# Redesigning a nanobody against a tetratricopeptide repeat protein

The target was a tetratricopeptide repeat protein from Actinomycetes, or possibly one domain of it. Its site combined a loop with neighbouring helices, presenting two tryptophans and several charged side chains.

Target sequence: MFNPDVISSLALDWTGDPYGRFRWAEGLFAQKKYREAARELQALIAEVSDDLDVRHGLLDARLLLARAQYHAAHLTRAEETCRQILADHPTEAYAALLLGRSLERQSRRDEAALVMARARALGAEV

Starting nanobody (VHH, 125 residues): QVQLQESGGGLVQAGGSLRLSCAASGGTFSFERMGWFRQAPGKEREFVAASEKDGSVTYYADSVRGRFTISRDNAKNTVYLEMNSLKPEDTAVYYCAAAIYTRISGGGEKLKVFWGQGTQVTVSS

This is the structural model for those sequences.
Amino acid sequence: MFNPDVISSLALDWTGDPYGRFRWAEGLFAQKKYREAARELQALIAEVSDDLDVRHGLLDARLLLARAQYHAAHLTRAEETCRQILADHPTEAYAALLLGRSLERQSRRDEAALVMARARALGAEV
Amino acid sequence: QVQLQESGGGLVQAGGSLRLSCAASGGTFSFERMGWFRQAPGKEREFVAASEKDGSVTYYADSVRGRFTISRDNAKNTVYLEMNSLKPEDTAVYYCAAAIYTRISGGGEKLKVFWGQGTQVTVSS
């Protein structure tokens, strides 16, 4: 039997490796603590990036960061995060979709239209 | 320099209760997170419970949910763990942990974690 709280608690070593800290941030996001989730994710990403290693696991953390920033109404930050993701992962349809939605909420309709067309071309449901 | 000091551990019979306290001293911090971990002999340290800054978000390991309650007194920089319906498998050294964000070069932040020295809890059958 799957219990979301059990899975979260098993991974909730918030003092330990990056995976445990990522799960903690997911818990904050699930409880709609978007600013707090974003702050945790930014710190986590900065600490891993200092090793100069390319890590594919960072994509999940950067996507969650963009989502948290978007829901916290930190729209310029969400835009910036999405552009950074697309610079490294040009075919990440969700990052393009979220970028477009961030621009729409900033009333930048012409820019949003271009990005939404990109998201659709990559397979995102608009 | 920040110091975390646990207290309230001891020997208790199964079914009994204990209240752990962890007080922070040596600085004027508003900790983003405070919590409890435990380690039984020969086992890895495991998460028990944690509370975010204002107490509005709490987390519990499944093994203690419904029996343990975490709370904070931010005015005293203290976190508490009320432990009820104690079982022999709760026997462990209990450690307090607290965390703040610290600024780093370039304007980012890093999570800094502080640990207490631990307090022994022994539950006899």
């Amino acid at each position: 039997m799957f219990n979301p709280d059990v899975i979260s608690s098993l991974a909730l070593d918030w003092t330990g490796d990056p995976y445990g800290r990522f799960r903690w941030a997911e818990g904050l996001f699930a409880q709609k603590k978007y600013r707090e989730a974003a702050r945790e994710l930014q710190a986590l990403i900065a600490e891993v990036s200092d090793d100069l290693d390319v890590r594919h696991g960072l994509l999940d953390a950067r996507l969650l960061l963009a989502r948290a920033q978007y829901h916290a109404a930190h729209l310029t930050r969400a835009e910036e995060t999405c552009r950074q993701i697309l610079a490294d992962h040009p075919t990440e349809a969700y990052a393009a979709l979220l970028l477009g939605r961030s621009l729409e909420r900033q009333s930048r309709r012409d820019e949003a239209a271009l990005v939404m067309a990109r998201a659709r071309a990559l397979g995102a449901e608009v | 320099q920040v110091q975390l000091q646990e207290s309230g551990g001891g020997l208790v019979q199964a079914g009994g209760s204990l209240r752990l306290s962890c007080a922070a001293s040596g600085g004027t911090f508003s900790f983003e997170r405070m919590g409890w971990f435990r380690q039984a002999p020969g086992k890895e340290r495991e998460f028990v419970a944690a509370s975010e800054k204002d107490g509005s978000v709490t987390y519990y390991a499944d093994s203690v949910r419904g029996r343990f309650t975490i709370s904070r007194d931010n005015a005293k920089n203290t976190v508490y763990l009320e432990m009820n319906s104690l079982k022999p498998e709760d026997t462990a050294v209990y450690y307090c942990a607290a965390a703040i964000y610290t600024r780093i070069s370039g304007g980012g932040e890093k999570l800094k974690v502080f640990w207490g020295q631990g307090t022994q809890v022994t539950v006899s059958s």

Numbering is sequential along each chain and follows no antibody scheme. All structures and outcomes here were computed, not measured, and may not reflect real binding.

## Trial 1: S56R

Under S56R, predicted affinity fell sharply. In the binder's CDR2, Ser56 had hydrogen-bonded to target Lys33. Arginine may have been repelled by that lysine, but the variant could not be placed reliably, so the starting design remained the baseline.

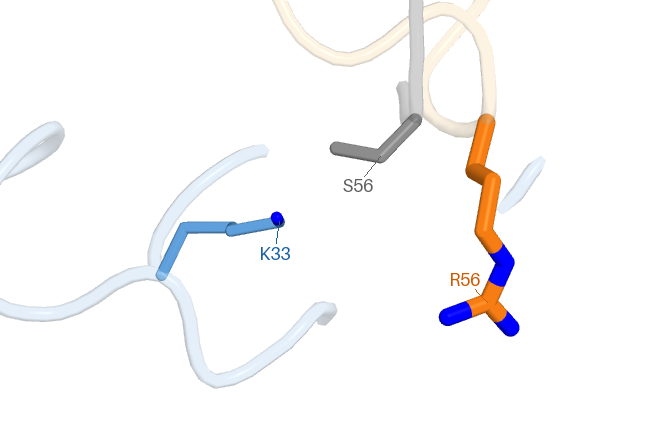
S56R near target Lys33, with the old side chain gray, the new one orange and target residues blue. Dashes in these pictures mark polar contacts in a single prediction; the text goes by what most predictions agree on, which may be fewer bonds.

## Trial 2: E32D/A50R/S56R/L111Y

The model estimated that E32D/A50R/S56R/L111Y greatly diminished binding, and it found no trustworthy complex. In the baseline, binder Glu32 paired with target Arg39, Ala50 sat against target Trp14 and Trp24, and Leu111 touched target Arg21. Arginine at 50 could have crowded the tryptophans, although S56R had been damaging enough alone.

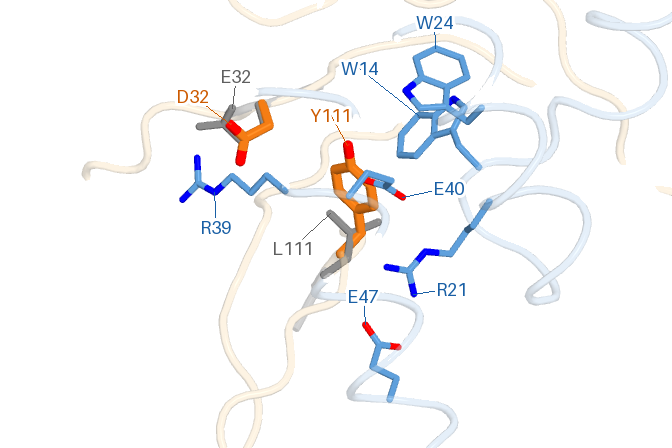
L111Y and E32D laid onto the earlier pose, with target Arg21, Arg39 and Glu47.

## Trial 3: Y59N

Variant Y59N showed a gain in predicted affinity and became the baseline. In CDR2, Tyr59 had contacted target Leu12, Trp24 and Gly27 and hydrogen-bonded to the backbone of Gly27 and Leu28. Asparagine kept only Trp24, but binder Phe47 now reached that tryptophan too, and binder Val57 reached target Leu28. The smaller side chain may have let its neighbours settle closer.

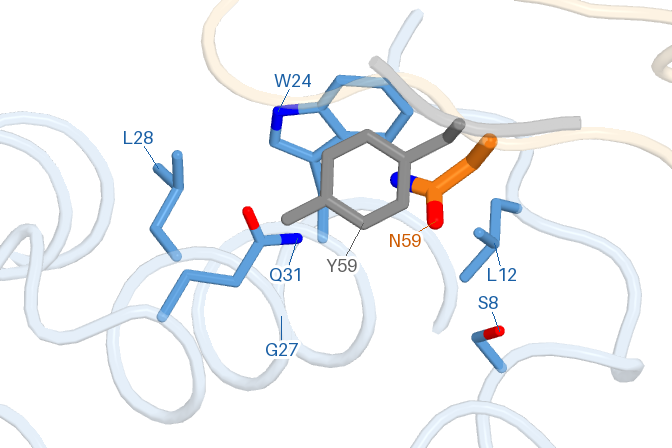
Y59N with target Leu12, Trp24, Gly27 and Leu28.

## Trial 4: G35D

Relative to the baseline, G35D made the modelled interaction weaker. Gly35 in CDR1 had only grazed target Trp14, whereas aspartate lay against target Trp24 and the binder docked differently. A charged group was probably hard to accommodate beside these rings.

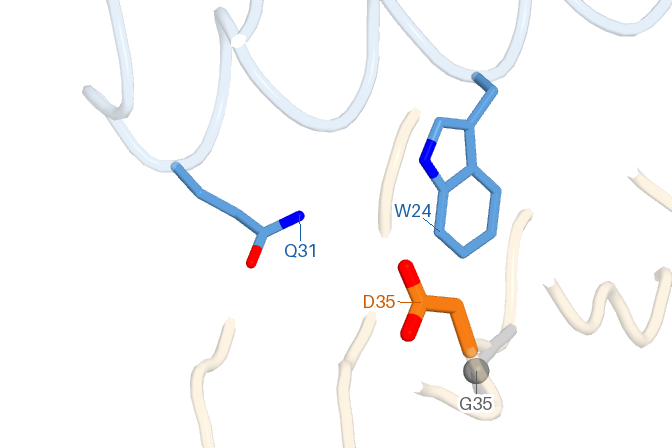
G35D with target Trp24 and Gln31, the old binder laid onto the new pose.

## Trial 5: L111Y

Predicted binding by the L111Y variant trailed the baseline. Leu111 in CDR3 had rested on target Arg21 while its backbone hydrogen-bonded to target Glu47. Tyrosine kept Arg21 and bonded to the backbone of target Trp14, but both it and binder Lys110 lost hold of Glu47, apparently a poor trade.

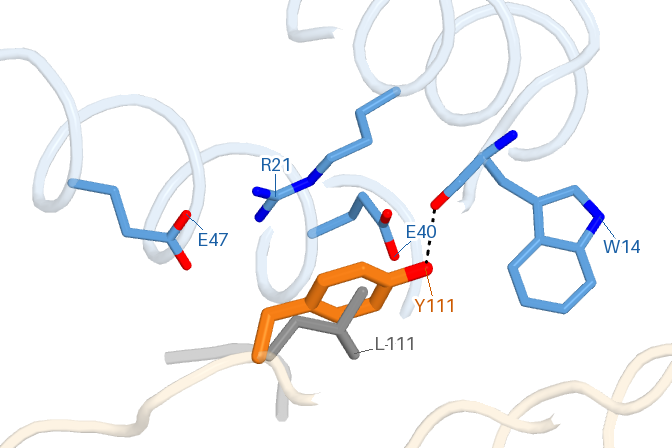
L111Y with target Trp14, Arg21 and Glu47.

## Trial 6: S51N/Y101R/E109R/L111I

Swapped into the baseline, S51N/Y101R/E109R/L111I severely impaired predicted binding, leaving the docking uncertain. Binder Ser51 had made no consistent contact, but Tyr101 had hydrogen-bonded to target Glu40, and Glu109 had formed a salt bridge with target Arg39. Two new arginines near Arg39 could have caused repulsion, though neither was tested alone.

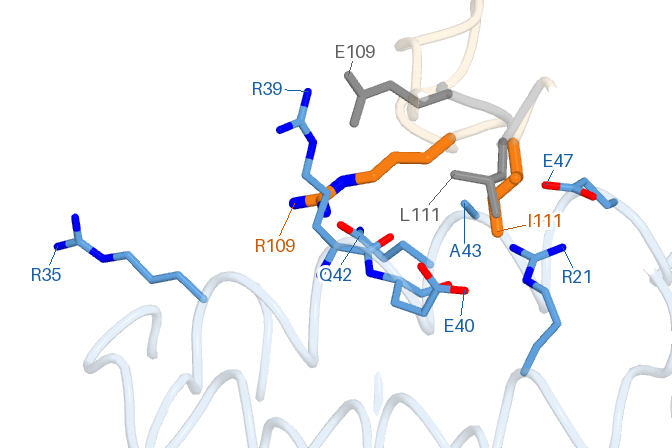
L111I and E109R laid onto the earlier pose, with target Arg21, Arg39 and Glu47.

## Trial 7: V113A

Under V113A, computed affinity moved downward. Val113 in CDR3 had touched target Trp14 and Thr15, while alanine reached only Thr15. Removing two methyl groups likely cost useful hydrophobic contact with the tryptophan.

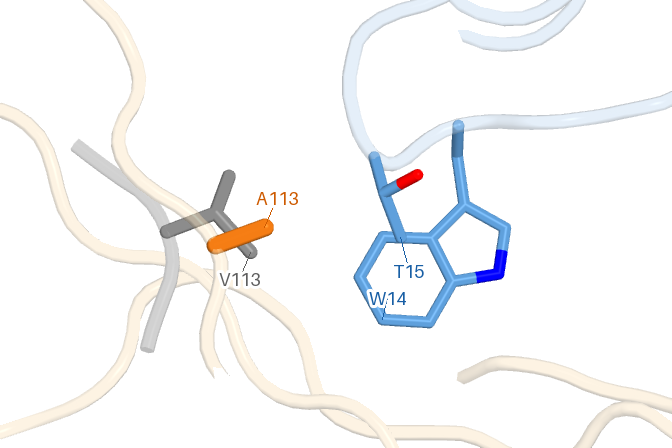
V113A with target Trp14 and Thr15.

## Trial 8: Y101F

The model estimated that Y101F boosted binding, so it joined Y59N in the baseline. This CDR3 ring still lay across target Arg39, Glu40 and Ala43, but its hydrogen bond to Glu40 was gone. A hydroxyl must shed water to enter an interface, and this bond may not have repaid that cost.

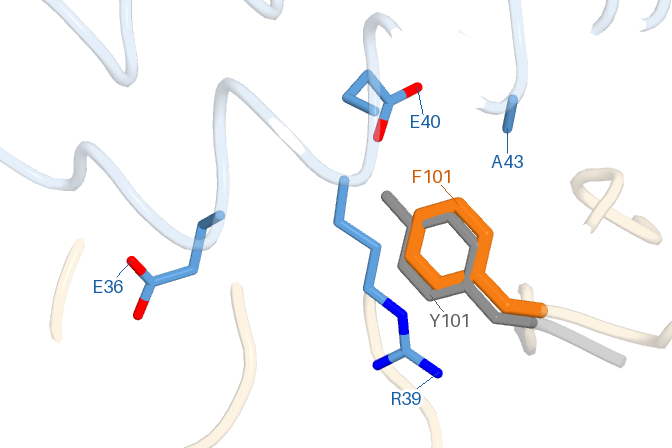
Y101F with target Arg39, Glu40 and Ala43.

## Trial 9: S56Q

Variant S56Q showed a large loss in predicted affinity. Binder Ser56 by now only brushed target Gln31 and Lys33, as did glutamine, and binder Asp54 even gained a salt bridge to Lys33. The contacts did not explain the loss.

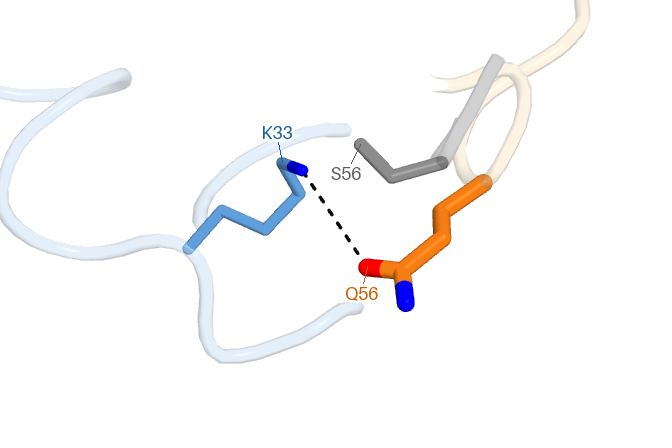
S56Q with target Lys33.

## Trial 10: R33W

Relative to the baseline, R33W made the predicted interaction far weaker, with no dependable binding geometry. Arg33 in CDR1 had done two jobs, lying against target Trp14 and Trp24 and forming a salt bridge with target Glu40. Tryptophan could not supply the charge and may have fitted poorly.

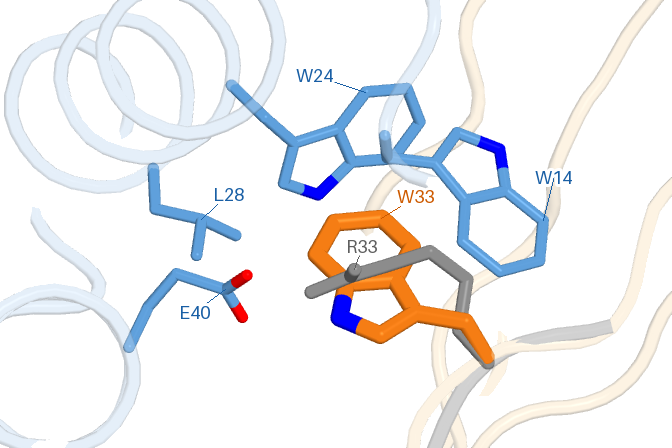
R33W laid onto the earlier pose, with target Trp14, Trp24 and Glu40.

## Trial 11: A97S

Computed binding by the A97S variant fell short of the baseline. Both side chains at this CDR3 position touched target Trp14, but with serine, binder Phe47 lost target Trp24. A hydroxyl perhaps suited this nonpolar spot less well and disturbed the nearby packing.

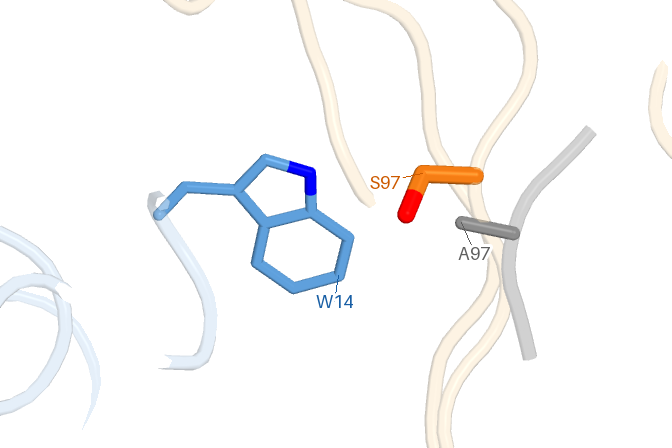
A97S with target Trp14.

## Trial 12: N59H/A98L/F101W/K110A

Introducing N59H/A98L/F101W/K110A badly impaired modelled binding, and no convincing complex emerged. Binder Ala98 had scarcely met the target, but Asn59, Phe101 and Lys110 had contacted target Trp24, the Arg39 helix and Glu47, respectively. Extra bulk at 101 or losing the lysine could have hurt, but the changes could not be separated.

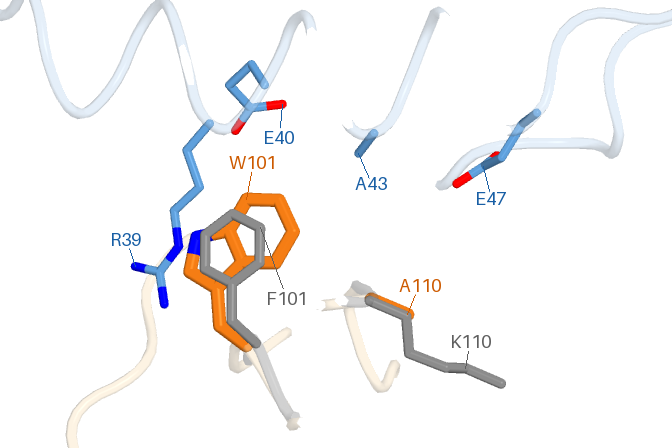
F101W and K110A with target Arg39, Glu40, Ala43 and Glu47.

## Trial 13: N59T/A99F/F101W/L111K

Under N59T/A99F/F101W/L111K, expected affinity dropped steeply, and the new contacts were unresolved. Binder Ala99 had sat against target Trp14, perhaps leaving no room for phenylalanine, while lysine at 111 would have brought positive charge toward target Arg21. Neither explanation was tested separately.

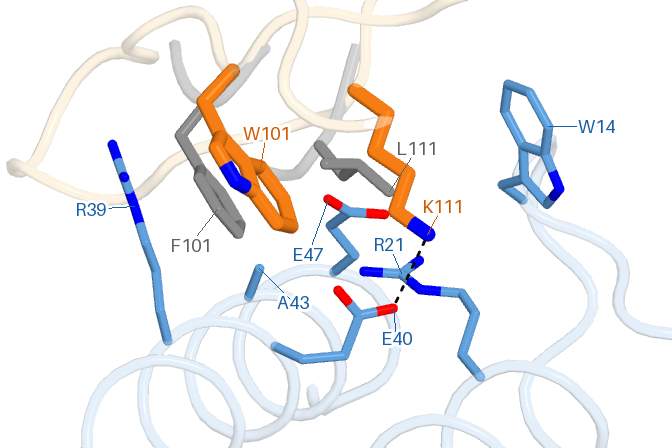
L111K and F101W with target Arg21, Arg39, Glu40 and Glu47.

## Trial 14: S56V/N59L/F101V/K110H

The model estimated that S56V/N59L/F101V/K110H greatly diminished binding, and it could not settle on a placement. Valine would probably have covered less of target Arg39, Glu40 and Ala43 than binder Phe101 had, though any of the four changes could have contributed.

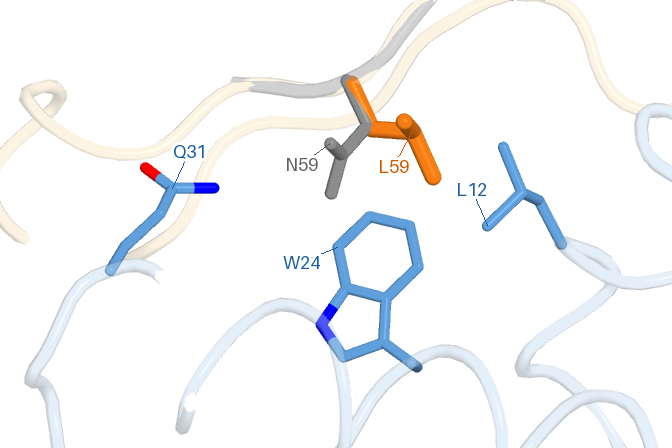
N59L laid onto the earlier pose, with target Leu12, Trp24 and Gln31.

## Trial 15: R33P

Variant R33P showed a large loss in computed affinity and no reliable docking. Like tryptophan, proline removed the charge that had paired with target Glu40. It also lacked arginine's reach across the target's two tryptophans and may have strained CDR1.

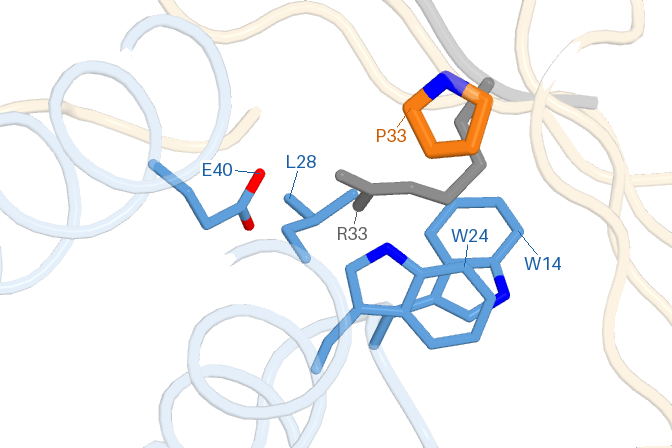
R33P laid onto the earlier pose, with target Trp14, Trp24 and Glu40.

## Trial 16: F29S/S56Q/V57T/A98F

Relative to the baseline, F29S/S56Q/V57T/A98F made the predicted interaction stronger, and all four changes were kept. Binder Ser29 and Phe98 made no lasting target contact, and Gln56 only skimmed target Gln31. Binder Val57 had touched target Leu28, Gln31 and Lys33, of which threonine kept Lys33.

Nearby, binder Thr58 gained a backbone hydrogen bond to target Gln31, and binder Asp54 a salt bridge to Lys33. CDR2 may have seated better, but that salt bridge had also appeared when S56Q alone fared badly, and no single change could be credited.

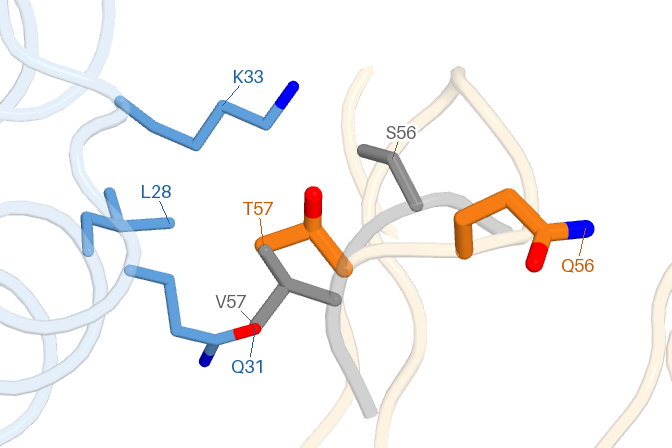
V57T and S56Q with target Leu28, Gln31 and Lys33.

## The final design and what the predictions favor

The best design came from trial 16 and carried F29S/S56Q/V57T/Y59N/A98F/Y101F. Its predicted binding was far better than the starting design's.

Final sequence: QVQLQESGGGLVQAGGSLRLSCAASGGTSSFERMGWFRQAPGKEREFVAASEKDGQTTNYADSVRGRFTISRDNAKNTVYLEMNSLKPEDTAVYYCAFAIFTRISGGGEKLKVFWGQGTQVTVSS

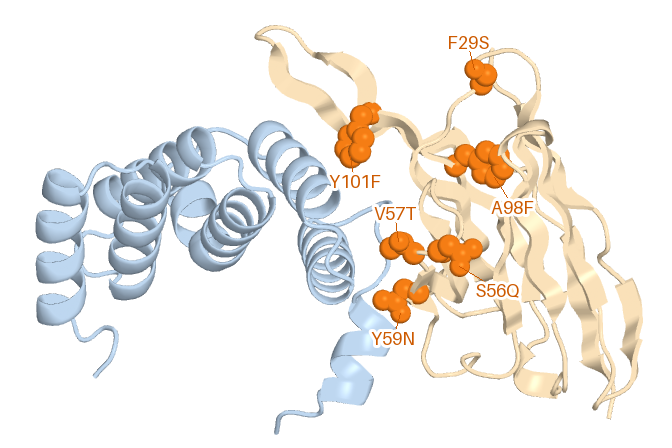
The final complex, with the target pale blue, the binder pale orange and the changed side chains as orange spheres.

The predictions favor a close, mostly nonpolar fit around target Trp14 and Trp24, supplied by the binder's framework Phe37 and Phe47, the small Ala50, Ala97 and Ala99, and Val113. They also favor arginine at binder position 33, touching both rings and pairing with target Glu40.

Around that core, the preferred binder has asparagine over tyrosine at 59, phenylalanine over tyrosine at 101, and leucine at 111. Its acidic residues at 32 and 109 face target Arg39, Lys110 meets target Glu47, and CDR2 makes polar contacts with target Gln31 and Lys33.

The predictions argue against replacing binder Arg33, adding polarity at 35 or 97, shortening Val113, or enlarging Ser56 on its own. They also caution against judging a change by its hydrogen bonds, since both favorable single changes gave some up.